The target is a DUF2867 domain-containing protein.

Target sequence: MAVEFPEGARLIRAALDRPDYQDAYAMELRPGMPRDPAAWTGVLRDAFPIAARRDGEVLMDVSTAGLDAWASIVVDDTYVILCSSVKTHAWRSRLYWGVVKRVHPFMARLMLARTHRNLDHAARKTG

Starting minibinder sequence: MLSEEEFREFVRMFKELVEEVGRGSPEAIKALIEFARRPRSMSEREAYDFVERALERVRRAKQ

A model of the two together, with the target as the first chain:
């Protein structure tokens, strides 16, 4: 479900001041799922290394040509939340982001949902 | 549904398509706009096939 940036999204807030775009998607934690945000990185870790981490949040640099872009995973007692923050610097970057942002919600939701399903399945096998 | 190997490849291909948009590829730009217009209920397989075909067009245009 789409949500506002959680209070625990501290690393991603510090990564960009005055972002041009933010979104966040949450899913409920199920019994046995990990509380370590790094366990939730899924295929994103294959493409984007972890830039920073703290208790309850892991931050990934997902920047590409002309965009400062960051993703974080925040885990609290109830939810896992995938957060994104983007800033454009030039008119070409704004055009480029205008195209990409149309598909970003689909990709963010899909990645979180697949990771959630995989970790739920793994939790059931060990429980 | 995609296998884990297929999903990993899909993410790699999608990242490549986005990079081509950043380089100004007209084919990549058209493809992402068309992708965004597809229904929210698009299956993982449909998304995979779309991106794969889009990258093939992008690569041909580069010659």
């Amino acid at each position: 479900m789409a949500v506002e940036f959680p209070e625990g999204a501290r690393l991603i807030r510090a990564a960009l001041d005055r972002p041009d775009y933010q979104d966040a998607y949450a899913m409920e934690l199920r019994p046995g799922m990990p509380r370590d945000p790094a366990a939730w990185t899924g295929v994103l870790r294959d493409a984007f290394p972890i830039a920073a981490r703290r208790d309850g949040e892991v931050l990934m640099d997902v920047s590409t040509a002309g965009l400062d872009a960051w993703a974080s995973i925040v885990v609290d007692d109830t939810y896992v939340i995938l957060c994104s923050s983007v800033k454009t610097h030039a008119w070409r970057s704004r055009l480029y982001w205008g195209v990409v942002k149309r598909v970003h919600p689909f990709m963010a939701r899909l990645m979180l949902a697949r990771t959630h399903r995989n970790l739920d399945h793994a939790a059931r096998k060990t429980g | 549904m995609l296998s884990e190997e297929e999903f990993r490849e899909f993410v790699r291909m999608f990242k490549e398509l986005v990079e081509e948009v950043g380089r100004g590829s007209p084919e990549a730009i058209k493809a992402l706009i068309e992708f965004a217009r597809r229904p929210r209920s698009m299956s993982e397989r449909e998304a995979y096939d779309f991106v794969e075909r889009a990258l093939e067009r992008v690569r041909r245009a580069k010659q």

Every structure and binding change here comes from a computational model judging predicted interfaces, and none is measured.

Q: What does Val11Pro + Ala36Ser + Pro39Tyr, in the binder's first two helices, do to the starting sequence?

A: The model finds this mutant far less likely to bind. Val11 originally rests against the target's Val43 and Met111, and Ala36 against its Arg102, but the mutant cannot be placed reliably. Proline may disrupt the first helix, though the three effects cannot be separated. The starting design remains the parent sequence.

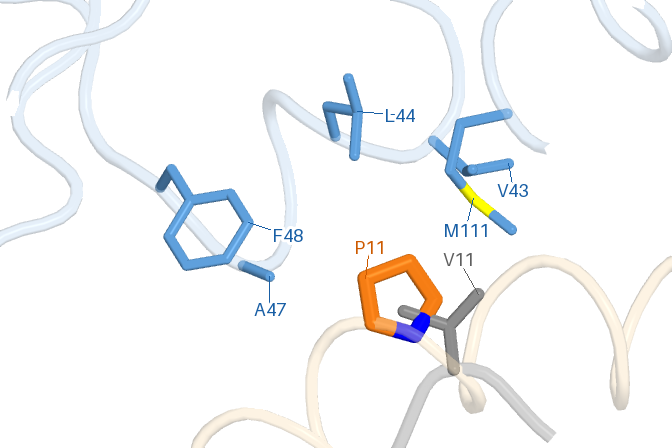
Val11Pro near target Val43, Ala47 and Met111, with the old side chain in gray, the new one in orange and target residues in blue. The close-ups each come from a single predicted structure, whose polar contacts are dashed; some don't hold up in repeat predictions, and the text doesn't count them.

Q: What about Pro39Met alone, in the second helix?

A: Predicted binding becomes more likely, and Met39 joins the parent sequence. Proline has no lasting contact, whereas methionine reaches the target's Val103 and Phe106. A flexible, nonpolar side chain seems to suit this greasy patch, even though binder Met42 and Ala47 lose touch with target Phe106, and binder Glu44 with target Leu110.

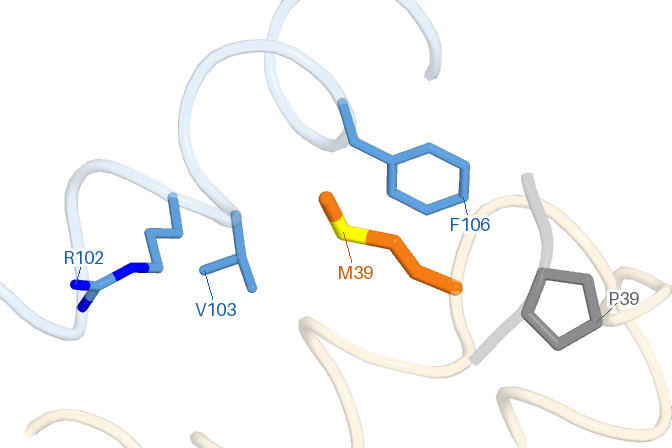
Pro39Met beside target Arg102, Val103 and Phe106, with the old binder overlaid on the new pose.

Q: How does Phe10Val, in the first helix, fare?

A: It is much less likely to bind, by the model, and is dropped. The Phe10 ring lies against the target's Met107, and with valine no dependable complex emerges. The shorter side chain may leave a hollow at the interface or within the binder itself.

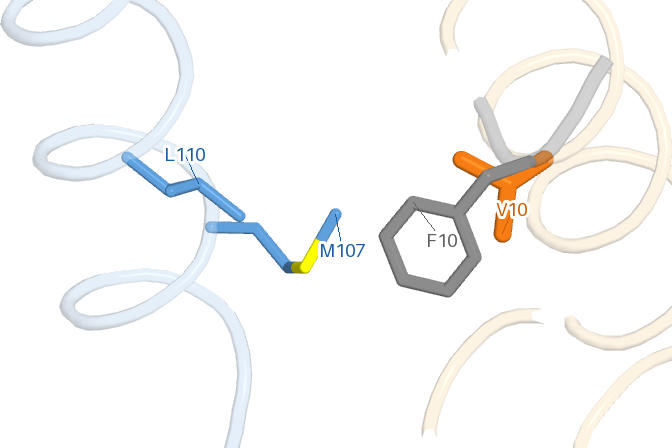
Phe10Val with target Met107 and Leu110.

Q: And Phe35Val, in the second helix?

A: The modelled chance of binding falls, so Phe35 stays. Its ring spans the target's Val103 and Phe106, while valine reaches only Val103. The site appears to need more nonpolar bulk than valine offers.

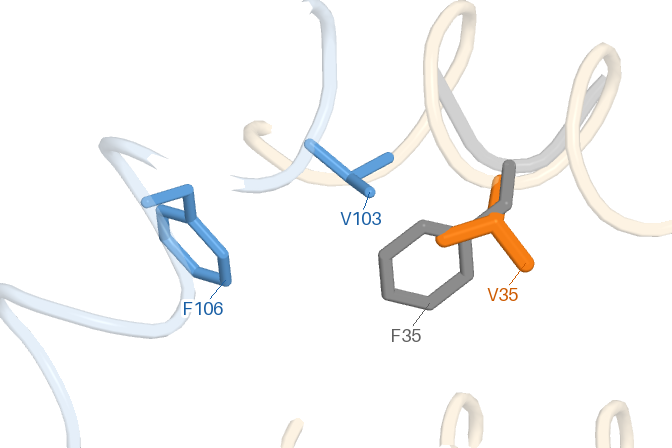
Phe35Val with target Val103 and Phe106.

Q: What happens with Phe14Tyr, in the first helix?

A: The model rates the mutant more likely to bind, making it the new parent sequence. Both rings touch the target's Val103 and Met107. Elsewhere, binder Arg8 gains target Val43 while binder Phe35 loses target Phe106. The added hydroxyl shows no hydrogen bond to the target, so the contacts do not clearly explain the gain.

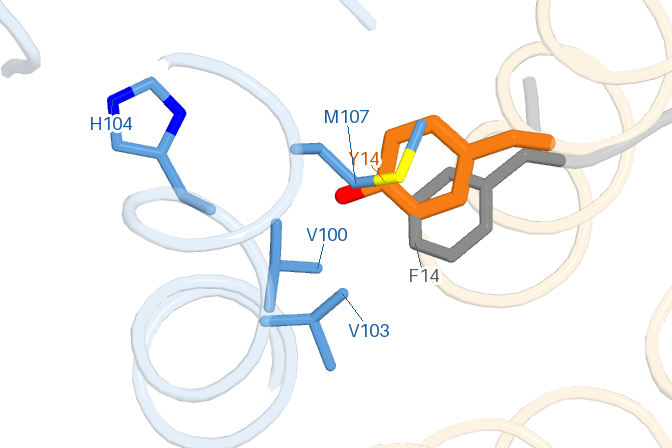
Phe14Tyr among target Val100, Val103, His104 and Met107.

Q: What comes of Ile33Leu + Ala47Leu, in the second and third helices?

A: Binding is predicted to be far more likely, and both mutations are kept. Leu33 retains isoleucine's contact with the target's Val99 and adds its Arg102. Leu47 reaches target Phe106, which the parent's small alanine does not. Binder Phe10 and Phe35 also pick up target Leu110 and Met107, respectively, although the salt bridge from binder Glu4 to target Arg114 goes. Fuller nonpolar coverage is a plausible cause, but neither leucine can be credited alone.

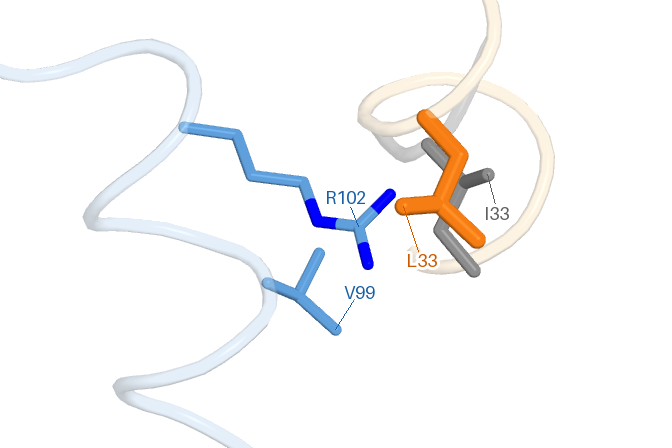
Ile33Leu with target Val99 and Arg102.

Q: Does Ser41Gly, late in the second helix, make a difference?

A: The mutant is about as likely to bind, by the model, and the parent sequence stands. Neither residue holds a contact with the target. Binder Glu4 recovers its salt bridge to target Arg114, with no evident benefit.

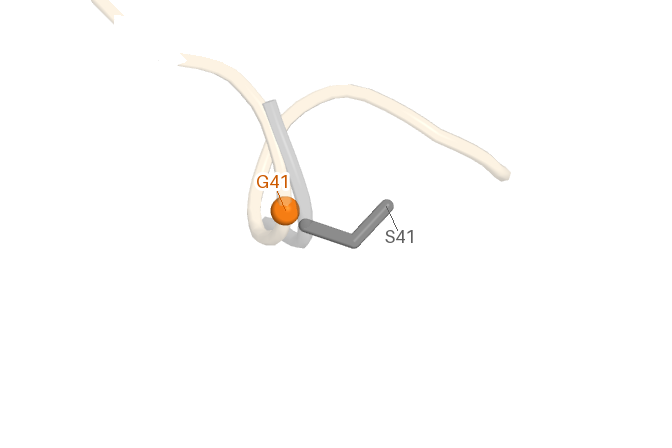
Ser41Gly, with no target residue close enough to draw.

Q: How about Ser3Pro, in the binder's opening loop?

A: The predicted likelihood of binding hardly moves, and Ser3 stays. Serine's backbone hydrogen bond to the target's Arg114 gives way to a glancing touch. Binder Met1 and Glu4 both gain contact with that arginine, which may compensate.

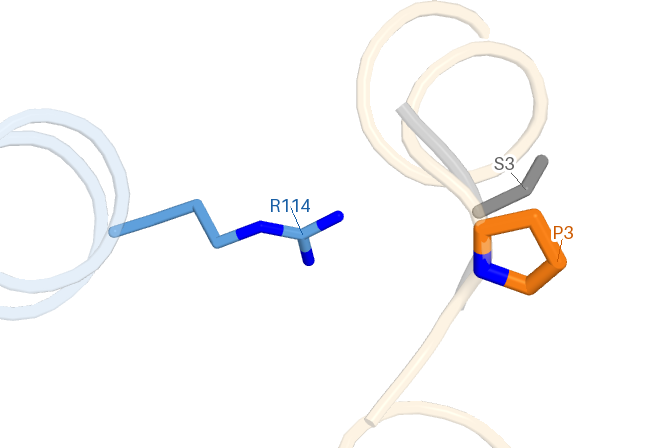
Ser3Pro beside target Arg114.

Q: What does the model make of Tyr14Gln + Gly22Arg, both in the first helix?

A: It finds binding about equally likely, and the pair is not adopted. Gln14 keeps the target's Met107 but loses its Val103. Where Gly22 only grazes the surface, arginine hydrogen bonds to target Thr64 and leans on target Tyr96. A gain at one position may offset a loss at the other, or both may matter little.

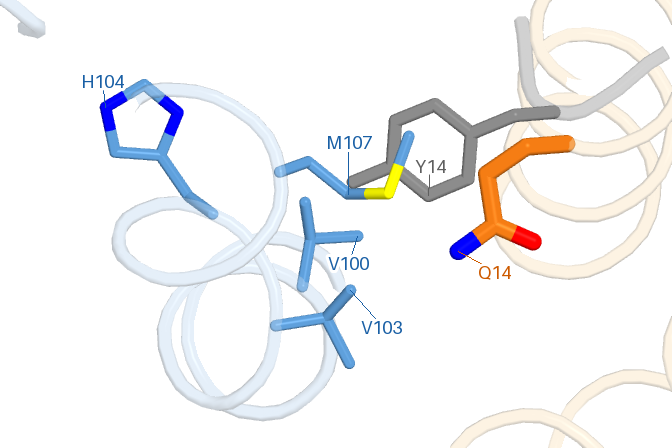
Tyr14Gln among target Val100, Val103, His104 and Met107.

Q: Where does Phe7Ile + Tyr14Glu, in the same helix, lead?

A: The mutant is far less likely to bind in the prediction and is discarded. In the parent sequence, Phe7 nestles among the target's Val43, Leu110, Met111 and Arg114, and Tyr14 covers its Val103 and Met107. The mutant has no trustworthy placement. Removing two rings while putting a charge against nonpolar surface is probably too costly, though each mutation's share is unknown.

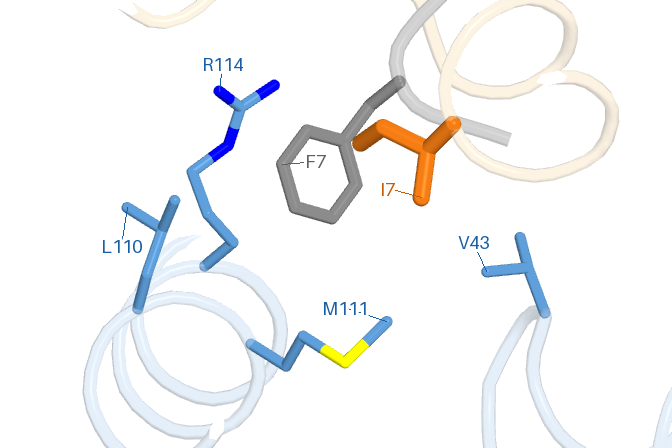
Phe7Ile with target Val43, Leu110, Met111 and Arg114.

Q: What is the effect of Arg40Gln + Glu44Leu, in the second and third helices?

A: By the model, binding is about as likely as before, so the parent sequence is retained. Gln40 only brushes the target's Phe106, where arginine rests against it. Leu44 trades glutamate's salt bridges with target Arg114 and Arg117 for nonpolar contact with target Leu110. The exchange appears roughly even.

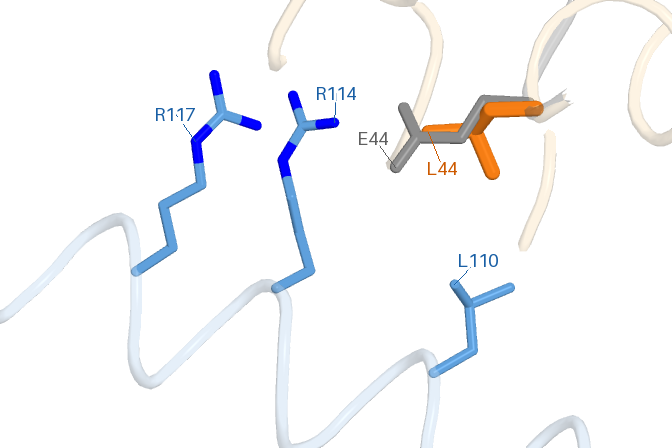
Glu44Leu with target Leu110, Arg114 and Arg117.

Q: And Met1Lys, at the very start of the binder?

A: The computed chance of binding holds level, and Met1 stays. Methionine lies along the target's Arg117, while lysine, positively charged like arginine, finds no stable partner. Binder Glu4 again pairs with target Arg114. The lost contact at the chain's tip seems dispensable.

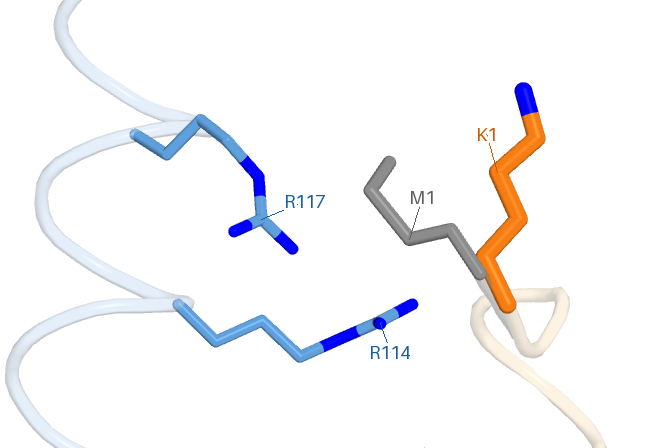
Met1Lys near target Arg114 and Arg117.

Q: How does Glu9Lys + Ser41Gly + Val58Ala, one mutation in each helix, turn out?

A: This mutant is more likely to bind, according to the model, and all three mutations enter the parent sequence. None of these positions steadily touches the target before or after. Binder Arg12 gains a salt bridge to target Asp46, while binder Ser3 loses its hydrogen bond to target Arg114. The benefit is presumably indirect, perhaps through charge or helix packing. Ser41Gly alone makes no clear difference, and the other two are not tested separately.

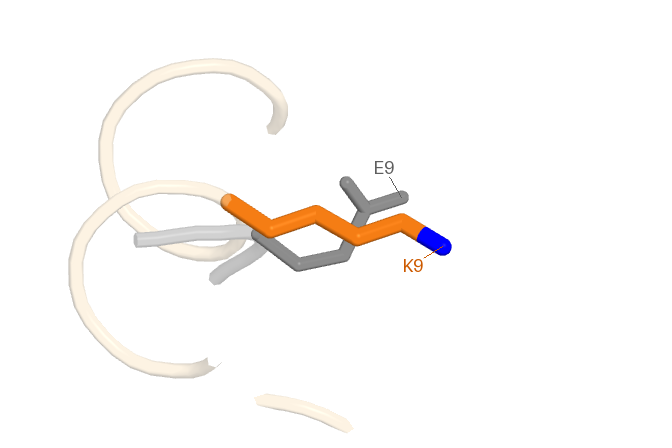
Glu9Lys, with no target residue within drawing distance.

Q: What follows from Met39Pro, which restores a starting residue in the second helix?

A: Modelled binding becomes less likely, so Met39 remains. Proline gives up the target's Val103 and Phe106, and neighbouring binder Arg40 also lets go of that phenylalanine. Binder Phe35 regains it, but apparently not enough to compensate. This mirrors the earlier gain from methionine.

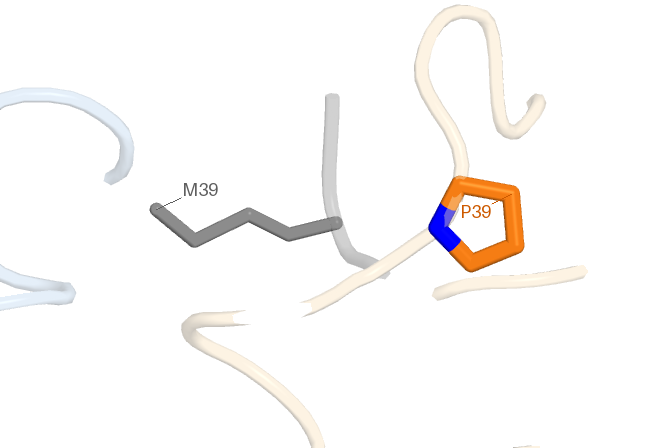
Met39Pro, with the old binder overlaid on the new pose and no target residue near enough to show.

Q: What does Arg23Trp do at the far end of the first helix?

A: It leaves the predicted odds of binding about the same and is not kept. Arginine skims the target's Tyr96, whereas tryptophan settles against Ala65 in a target loop. Extra bulk at this edge seems to add little.

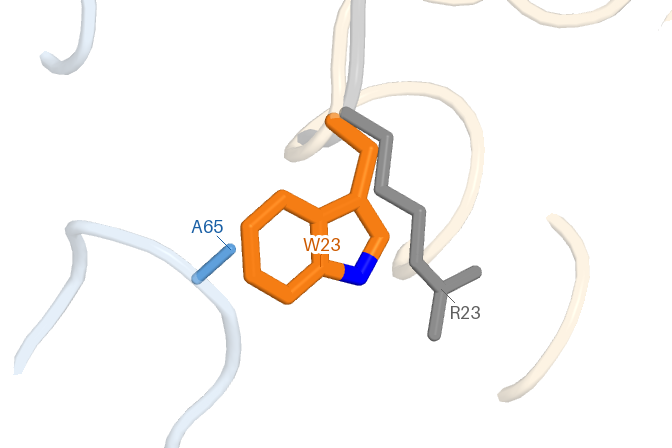
Arg23Trp beside target Ala65.

Q: How does Tyr14Phe, a return to the starting residue in the first helix, compare?

A: The model considers it less likely to bind, and Tyr14 stays. Either ring contacts the target's Val103 and Met107, but with phenylalanine, binder Phe10, Arg12 and Lys15 lose interactions with target Leu110, Asp46 and Ala47, respectively. Tyrosine is now favored in two backgrounds, possibly because it subtly changes how the helix sits.

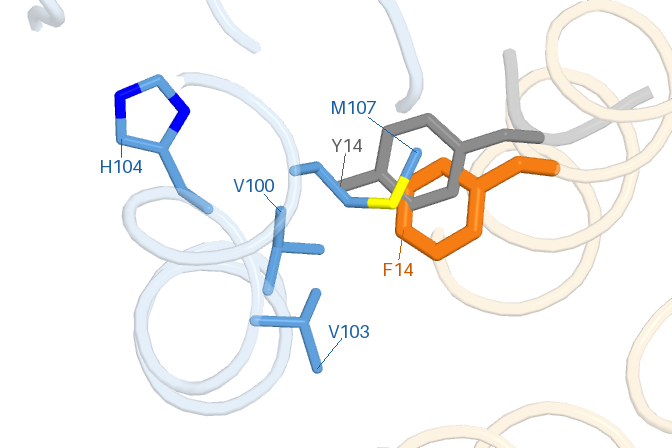
Tyr14Phe among target Val100, Val103, His104 and Met107.

Q: What about Ala36Gln, in the second helix?

A: Binding is neither clearly more nor less likely in the model, so Ala36 is retained. Glutamine makes fuller contact with the target's Arg102 and Val103, which alanine scarcely reaches, but binder Val21 loses target Val99. The changes may cancel.

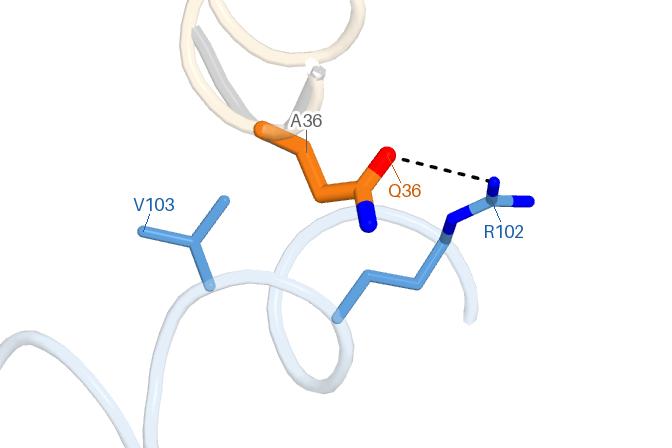
Ala36Gln with target Arg102 and Val103.

Q: What happens with Tyr14Ala + Val18Met + Ala36Lys, across the first two helices?

A: The predicted likelihood of binding drops, and the mutant is set aside. Ala14 loses the target's Val103 and Met107, position 18 shifts from target Val100 to Thr64, and Lys36 stretches along target Val99, Arg102 and Val103. Binder Phe10, Arg12 and Lys15 lose the same interactions as with Tyr14Phe. That hints at the missing tyrosine without ruling out the other mutations.

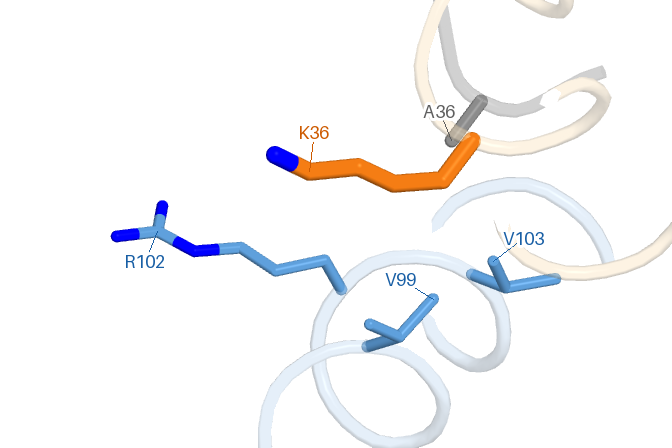
Ala36Lys with target Val99, Arg102 and Val103.

The best design overall carries Glu9Lys + Phe14Tyr + Ile33Leu + Pro39Met + Ser41Gly + Ala47Leu + Val58Ala. The model is confident in its interface and finds it far more likely to bind than the starting design.

Final sequence: MLSEEEFRKFVRMYKELVEEVGRGSPEAIKALLEFARRMRGMSERELYDFVERALERARRAKQ

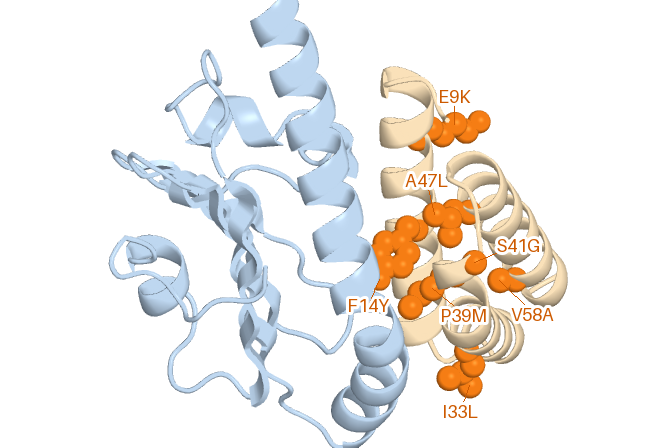
The whole final complex, with the target in pale blue, the binder in pale orange and side chains that differ from the start as orange spheres.

For this target, the predictions favor broad nonpolar coverage of its helical surface from Val99 to Met111. The binder's first helix supplies aromatic rings at Phe7, Phe10 and Tyr14, with tyrosine preferred over phenylalanine at 14, although glutamine is tolerated there alongside Arg22. Binder Val18 and Val21 extend that face. On the other helices, the favored design uses sizeable hydrophobic side chains, Leu32, Leu33, Phe35, Met39 and Leu47, around the target's Val99, Val103 and Phe106.

At the rim, binder Arg8 and Arg12 pair with target Asp46, and binder Glu44 with target Arg114, though salt bridges to that arginine appear replaceable. Extra contacts from binder positions 23 and 36 bring no predicted gain. The predictions argue against shrinking binder Phe10 or Phe35 to valine and against proline at 39. With less certainty, since these mutations come in combinations, they also discourage proline at 11, isoleucine at 7, and glutamate or alanine at 14.